# Mutations in a nanobody designed against YjcQ

The target is the YjcQ protein of Butyricicoccus, or possibly one domain of it: MKLNTDLFRNVLLFLEAQSYYVSNCDGEIESMPVWFGKISEHFPNNDQAEVFYALKNLEQAGYINLTSCAADNAVSRCYVNCITFRGHEFIASVRNDDRWSGIKKALPAIRDYSIQAINAVAQGMTSAAITAYLQRNP

The starting nanobody, numbered sequentially along its chain, is: EVQLVESGGGLVQPGGSLRLSCVGSGRGVKYEYQGWYRQAPGQEPEFLARITDGGTTSYADSVKGRFTISRDLAKSTVYLQMDYLKPEDTAVYYCNAKFKETKEKAWGQGTQVTVSS

A model of the two together, with the target as the first chain:
């Protein structure tokens, strides 16, 4: 199954918008997961298999902590426990829609659609944007 | 692996009532506590109610007097009775539990409650 890079980014942005922690009446912190069903419902125009594939790739990239149980070769439980530090770094690189468009335009030219390539392109765009800003506002 | 499953959500008119159920699948499992939380779209999760293994109940101020937590130990079920529902109560409702022996926590997948006329 081919990785949908827009879905990969947008699932991670959706997960960032979820609150994972809540205090109870005694100040005890509860860690609330985000279930696959909730994620899949947010992306109704994407096949559930495609959403699941995006989650497995986010896990493989080290961007999320994912629990998935494949009892009897079927996915029986699937939820996100949190976004990792590396996941938050990636979000910072790709959150802006104009930047994301620019990243996607650059990937074909380098013939590399890996997450490492996306990060490298985003880092290059960030450096160039800072340089341009400093040149305009000395 | 213990699973929690919520049920009883749905559409209800303002002023109406619903009872949510949360069934645990593990046999002979003892809980240190069980609780209910909710999350509306774009909002932070909110604690609602908790019941301890000794039967002590606690409630968030926002629902005190309208919501009641109870349990049936024989059925491994915890309930949330919700009365005088308001549109502001529209959310996904989650149950959780903390196991007494392992200190692990489990959550259900949620049940939608919609309060609208």
């Amino acid at each position: 199954m081919k990785l949908n890079t827009d879905l990969f980014r947008n699932v991670l942005l959706f997960l960032e918008a979820q609150s994972y922690y809540v205090s109870n009446c005694d100040g005890e912190i509860e860690s609330m997961p985000v279930w696959f069903g909730k994620i899949s419902e947010h992306f109704p125009n994407n096949d559930q298999a495609e959403v699941f594939y995006a989650l497995k790739n986010l896990e493989q990239a080290g961007y999320i902590n994912l629990t998935s149980c494949a009892a009897d070769n079927a996915v029986s439980r699937c939820y996100v426990n949190c976004i990792t530090f590396r996941g938050h770094e990636f979000i910072a690189s790709v959150r802006n829609d104009d930047r994301w468009s620019g990243i996607k335009k650059a990937l074909p030219a380098i013939r590399d659609y890996s997450i490492q390539a996306i990060n490298a392109v985003a880092q290059g765009m960030t450096s160039a944007a800072i340089t341009a800003y400093l040149q305009r506002n000395p | 692996e213990v699973q929690l499953v919520e049920s009883g959500g749905g559409l209800v008119q303002p002023g109406g009532s619903l009872r949510l159920s949360c069934v645990g699948s593990g046999r002979g499992v003892k809980y240190e506590y069980q609780g209910w939380y909710r999350q509306a779209p774009g909002q932070e999760p909110e604690f609602l109610a908790r019941i301890t293994d000794g039967g002590t109940t606690s409630y968030a101020d926002s629902v005190k007097g309208r919501f009641t937590i109870s349990r049936d130990l024989a059925k491994s079920t915890v309930y949330l009775q919700m009365d005088y529902l308001k549109p502001e109560d529209t959310a996904v409702y989650y149950c959780n539990a903390k196991f007494k022996e392992t200190k692990e926590k489990a959550w259900g997948q949620g049940t939608q409650v919609t309060v609208s006329s």

All structures and changes in binding described here are predictions, not measurements.

## S58->I/K105->L

The binder's S58 (CDR2) rests against target C25, while its K105 (CDR3) forms salt bridges with target E28 and E30 and hydrogen-bonds to the I29 backbone. Carrying these mutations, the binder is predicted to be impaired relative to the parent, here the starting design. I58 still meets C25, but L105 merely lies against E30. Leaving the acids without this polar partner may be the cost.

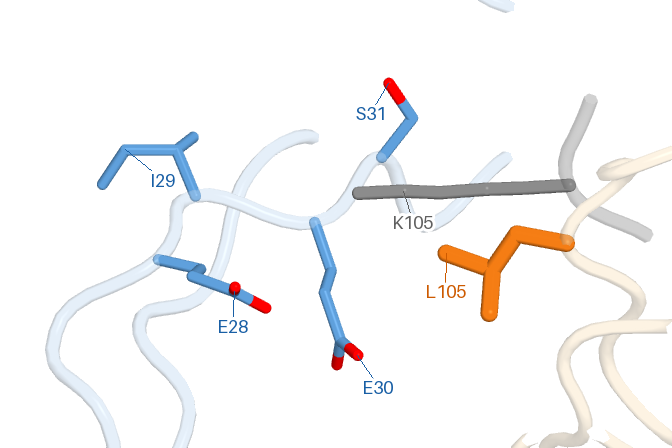
K105->L beside target E28, I29, E30 and S31, with the old side chain gray, the new one orange and target residues blue. Each close-up shows one of several predicted models, with close polar atoms joined by dashes; the text follows the consensus of the predictions, so the two can differ.

## Y33->S/K105->R

The binder's Y33 (CDR1) lies against target E28 and E30 and hydrogen-bonds to E30, an acid that K105 also engages. In this mutant, predicted recognition is poorer than in the parent. R105 preserves the salt bridges, though not the bond to I29, whereas S33 makes no lasting contact. Serine is probably too short to replace tyrosine.

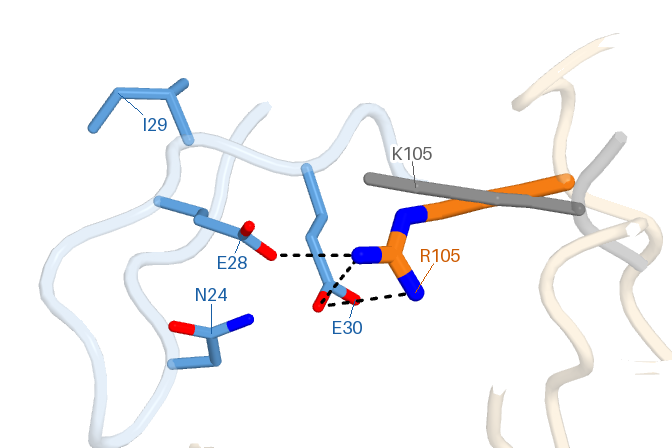
K105->R with target N24, E28, I29 and E30.

## N96->S/K105->D

The binder's N96 (CDR3) hydrogen-bonds to target E30, which also pairs with K105. The mutant is modelled as a looser binder than the parent. S96 only grazes E30, and D105, despite a hydrogen bond to the target's S31 backbone, brings a negative charge close to E30. Repulsion plausibly compounds the lost bonds.

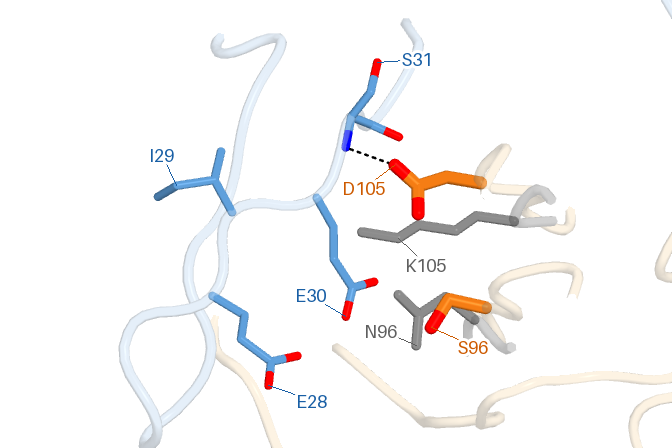
K105->D and N96->S with target E28, I29, E30 and S31.

## R50->K/K105->Y

The binder's R50 (CDR2) pairs with target D26, and K105 with E28 and E30. With these mutations, predicted binding is essentially unchanged, and the parent stays. Y105 lies against E30, while K50 bridges both D26 and E28. A charge at 105 is thus dispensable here, perhaps because K50 takes over at E28 and tyrosine covers E30.

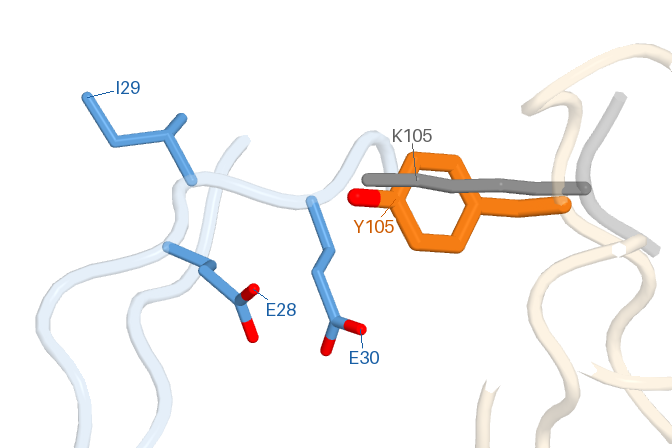
K105->Y with target E28, I29 and E30.

## Y33->N/N96->Y

The binder's Y33 and N96 both donate hydrogen bonds to target E30. Computed recognition by this mutant is far poorer than by the parent. No reliable binding mode emerges, so the new contacts are unknown. Shortening one partner of E30 while enlarging another may spoil the fit.

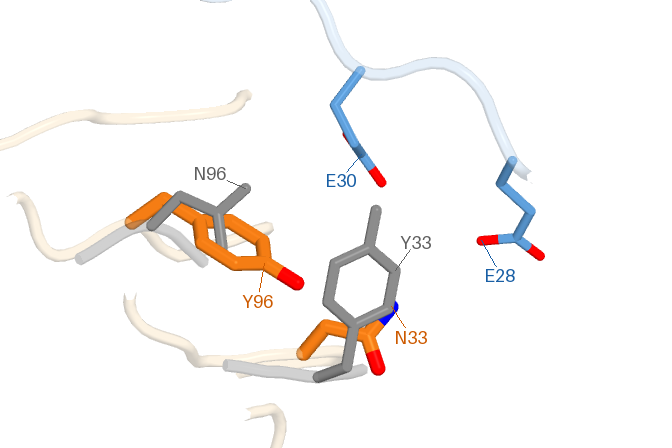
Y33->N and N96->Y with target E28 and E30.

## Y33->K/S58->T/N96->W/K98->Q

Besides Y33 and N96 at target E30 and S58 at C25, this set replaces the binder's K98 (CDR3), which forms a salt bridge with E28. The resulting nanobody is expected to bind far more loosely than the parent. Its placement is uncertain, but bulk at 96 and the lost charge at 98 are both plausible causes.

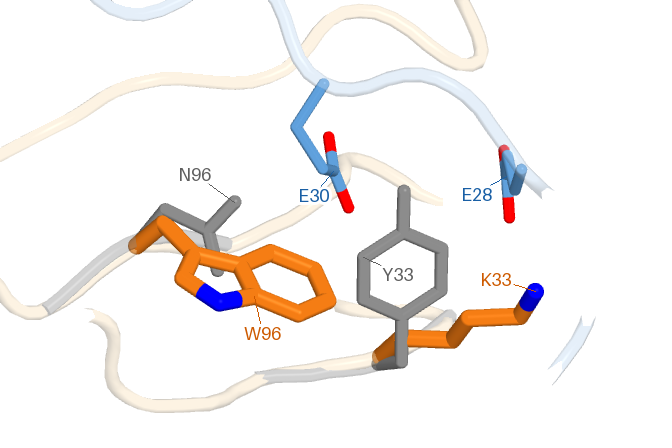
Y33->K and N96->W, laid onto the parent's pose, with target E28 and E30.

## R50->Y/S58->R/N96->I/K98->L

In the parent, R50, S58, N96 and K98 meet target D26, C25, E30 and E28, respectively. Carrying these substitutions, the binder is severely impaired in predicted binding. The model again cannot settle on a complex. Exchanging the acids' polar partners for largely hydrophobic side chains probably leaves their charges poorly compensated.

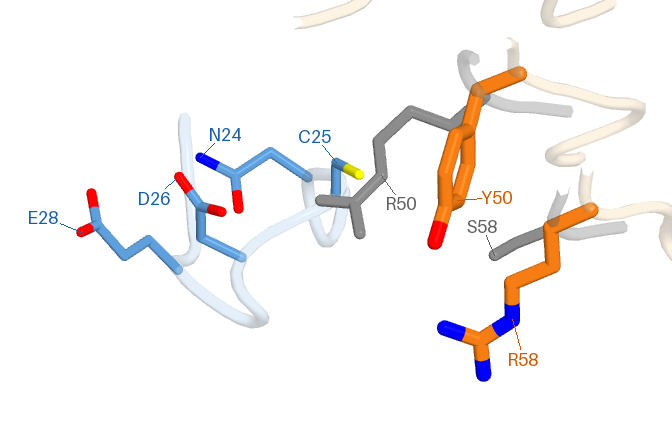
R50->Y and S58->R with target N24, C25, D26 and E28.

## Y33->R/G54->S/T102->R/E104->R

The binder's Y33 touches target E28 and E30, whereas G54 (CDR2), T102 and E104 (both CDR3) have no stable contact. Predicted recognition improves over the parent, and this mutant takes its place. R33 forms a salt bridge with E28, the other new residues stay clear of the target, and framework W107 gains contact with target Y79. The new ion pair and a more positive binder may both suit this acidic site, but their contributions cannot be separated.

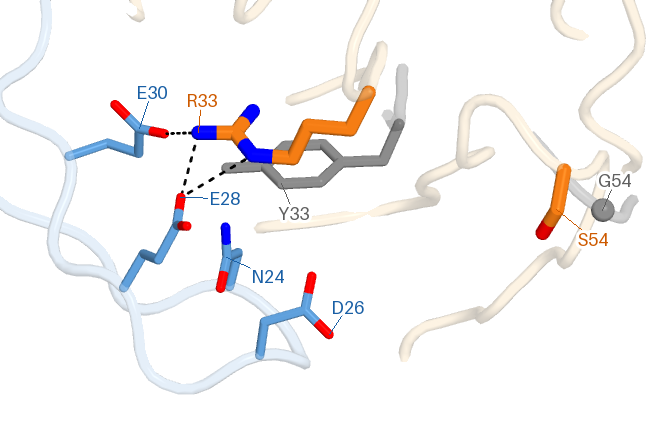
Y33->R and G54->S with target N24, D26, E28 and E30.

## Q34->R/F99->L

Neither the binder's Q34 (CDR1) nor its F99 (CDR3) consistently touches the target. The mutant is computed to bind more tightly than the parent and becomes the new parent. R34 and L99 also make no contact, and the binder's E32 now sits unfavorably near target E28. The contacts do not explain the gain, which might reflect overall charge or loop shape.

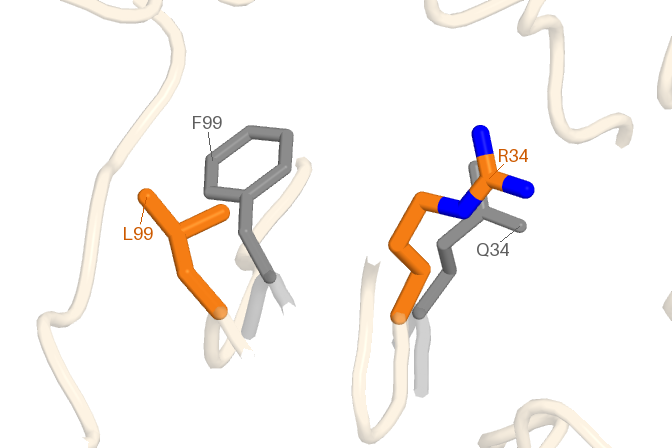
Q34->R and F99->L, with no target residue close enough to be drawn.

## E32->I/R33->N/R50->S/K105->N

In the current parent, E32 (CDR1) lies near target E28, R33 pairs with E28 and E30, R50 with D26, and K105 with E30. With these replaced, the binder is impaired in modelled binding. Positions 32, 33 and 50 lose touch with the target, while N105 hydrogen-bonds to E30 and, through its backbone, to Y79. These bonds and a new salt bridge from K98 to E30 apparently cannot offset the lost ion pairs.

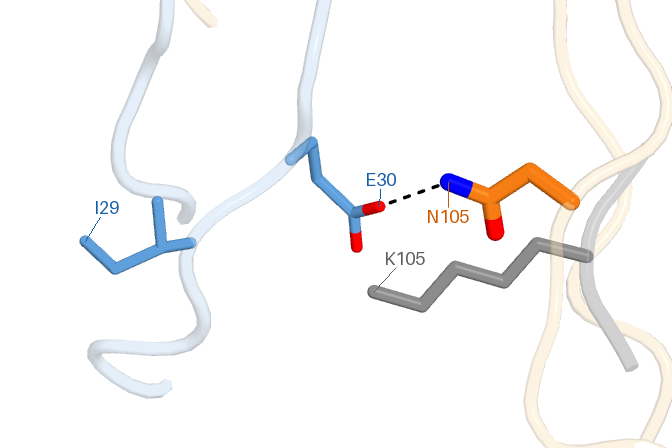
K105->N with target I29 and E30.

## E32->K/T57->I

The binder's E32 is close to the like-charged target E28, and T57 (CDR2) has no regular partner. Predicted recognition is about equal to that of the parent, which is retained. Neither new side chain engages the target, although framework Y37 and N96 regain hydrogen bonds to E30. The repulsion at 32 appears to cost little.

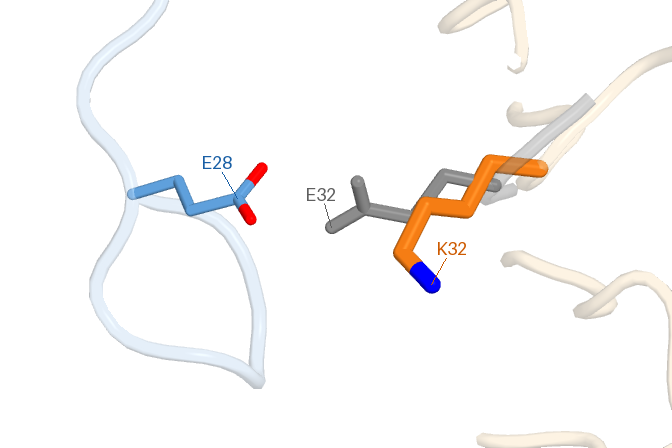
E32->K with target E28.

## V29->F/T57->I

The binder's V29 (CDR1), like T57, makes no sustained contact. This mutant is expected to bind about as tightly as the parent and is not kept. F29 and I57 remain off the interface, so their added hydrophobic surface presumably has nothing on the target to cover.

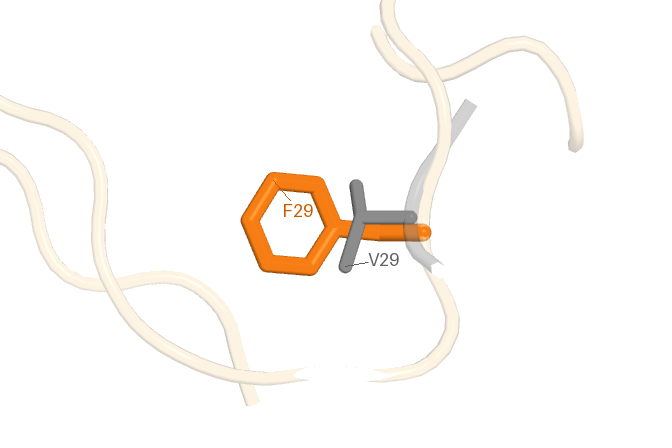
V29->F, with no target residue near enough to be drawn.

## G28->N/T57->I

The binder's G28 (CDR1) and T57 both lie outside the contact surface. Carrying these mutations, the binder is practically unchanged in predicted binding, and the parent stands. Neither new residue reaches the target. R33 trades target E30 for D26, apparently an even exchange, and W107 gains a backbone hydrogen bond to Y79.

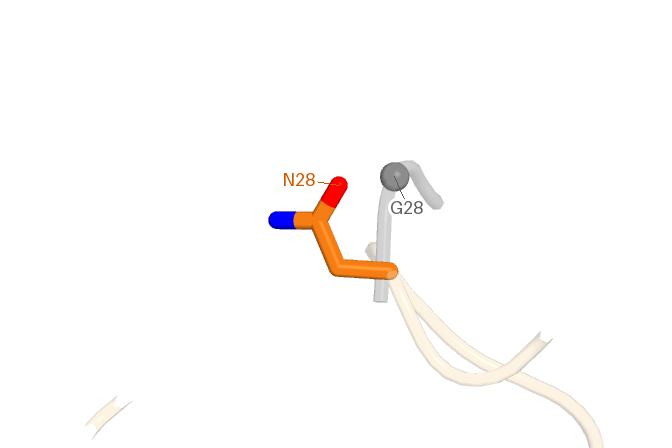
G28->N, with no target residue close enough to be drawn.

## K30->R/E32->K

The binder's K30 (CDR1) has no persistent contact, and E32 neighbors target E28. Computed recognition roughly matches that of the parent, which is again retained. Neither R30 nor K32 finds a partner, suggesting that extra positive charge does not help at every position.

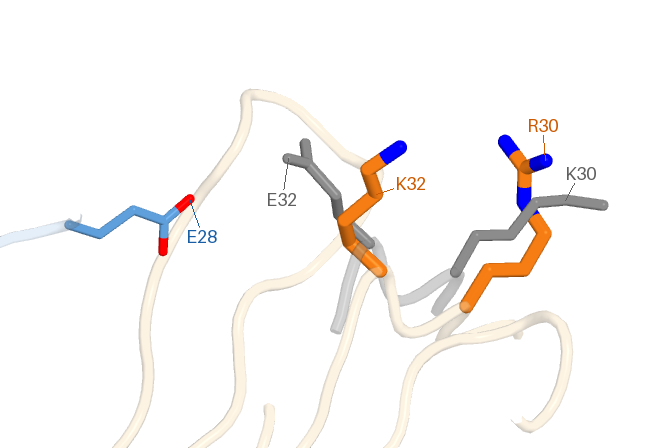
E32->K and K30->R with target E28.

## K98->Y/K105->R

The binder's K98 pairs with target E28, and K105 with E30. The mutant is predicted to be a far looser binder than the parent. Y98 has no stable contact and R33 loses its bridge to E30, although R105 pairs with both acids. Since arginine preserves the chemistry at 105, the loss of K98 is the likelier cause, though it is not tested alone.

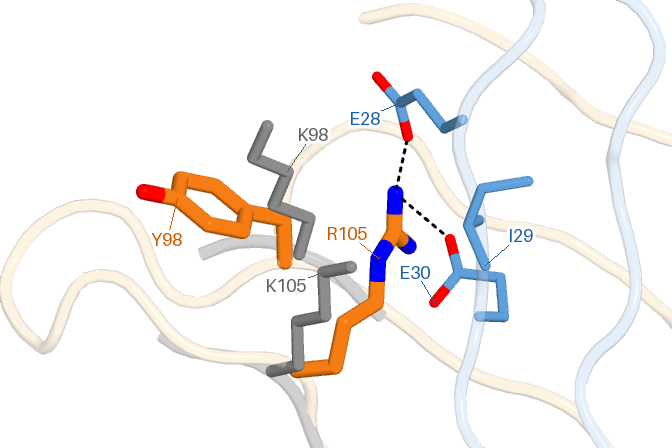
K105->R and K98->Y with target E28, I29 and E30.

## R33->D/R50->G/K98->H/K105->N

Together, the binder's R33, R50, K98 and K105 supply the salt bridges to target D26, E28 and E30. With all of them replaced, predicted binding is drastically impaired relative to the parent. No dependable complex is obtained. Removing these charges and introducing an aspartate probably destroys the electrostatic match.

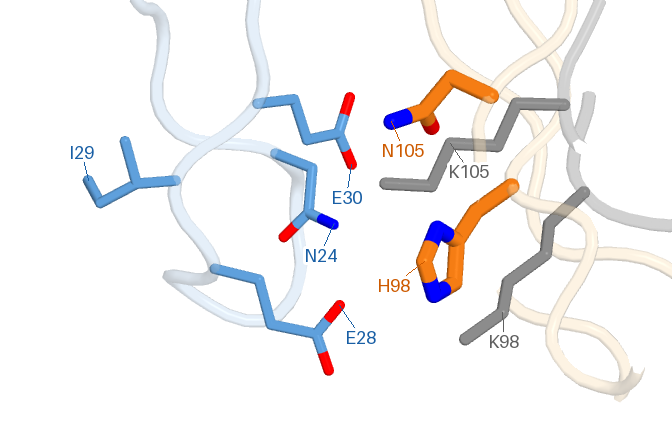
K105->N and K98->H with target N24, E28, I29 and E30.

## E32->D/A106->R

The binder's E32 sits near target E28, and A106 (CDR3) only brushes target Y79. In this mutant, modelled recognition improves over the parent, and both mutations are kept. D32 no longer approaches E28, and R106 lies against target T67. Y37 also gains contact with target N24, and W107 a backbone bond to Y79, but both changes occur in neutral mutants too, as does relief of the repulsion at 32. The longer reach of R106 is therefore a plausible, though unisolated, explanation.

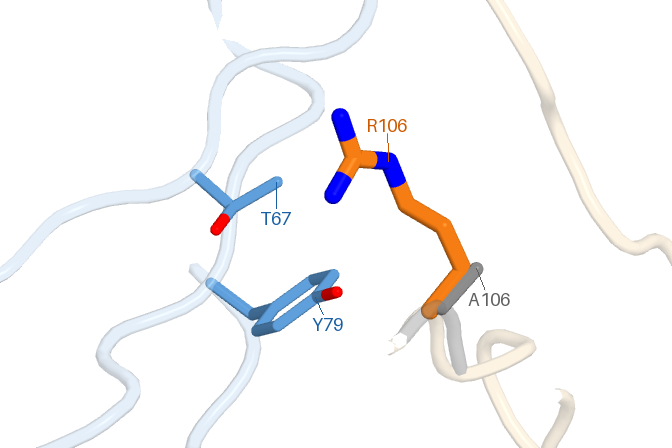
A106->R with target T67 and Y79.

## The resulting design

The best design carries E32->D/Y33->R/Q34->R/G54->S/F99->L/T102->R/E104->R/A106->R. It has a confidently modelled interface and is predicted to bind far better than the starting nanobody.

Its sequence is: EVQLVESGGGLVQPGGSLRLSCVGSGRGVKYDRRGWYRQAPGQEPEFLARITDSGTTSYADSVKGRFTISRDLAKSTVYLQMDYLKPEDTAVYYCNAKLKERKRKRWGQGTQVTVSS

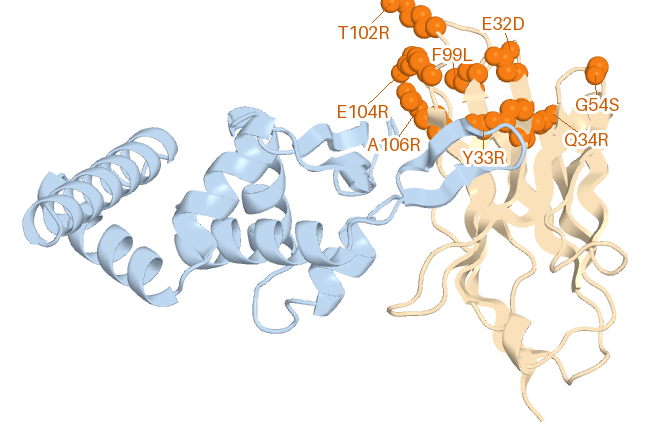
The whole final complex, with the target pale blue, the binder pale orange and side chains that differ from the start as orange spheres.

## What the target asks of a binder

The predictions favor long, positively charged side chains facing the target's D26, E28 and E30: arginine at binder position 33, arginine or lysine at 50, and lysine at 98. Every mutant that replaces K98 fares far worse, although each carries other mutations. Lysine at 105 serves E30, with tyrosine tolerated alongside K50. Asparagine remains the preferred residue at 96, and arginine at 106 may usefully extend the interface to target T67.

Much of the remaining contact comes from framework residues that are never varied here. The binder's Y37, P45, F47, Y94 and W107 lay hydrophobic, mostly aromatic surface over target V22, N24, C25, M32, P33 and Y79, and W107 and G108 hydrogen-bond to target S31 and W35, respectively.

The predictions argue against short side chains at 33, an acid at 33 or 105, large hydrophobic residues at 96, and stripping several basic residues at once. The substitutions tried at binder positions 28, 29, 30 and 57 offer no evident predicted gain.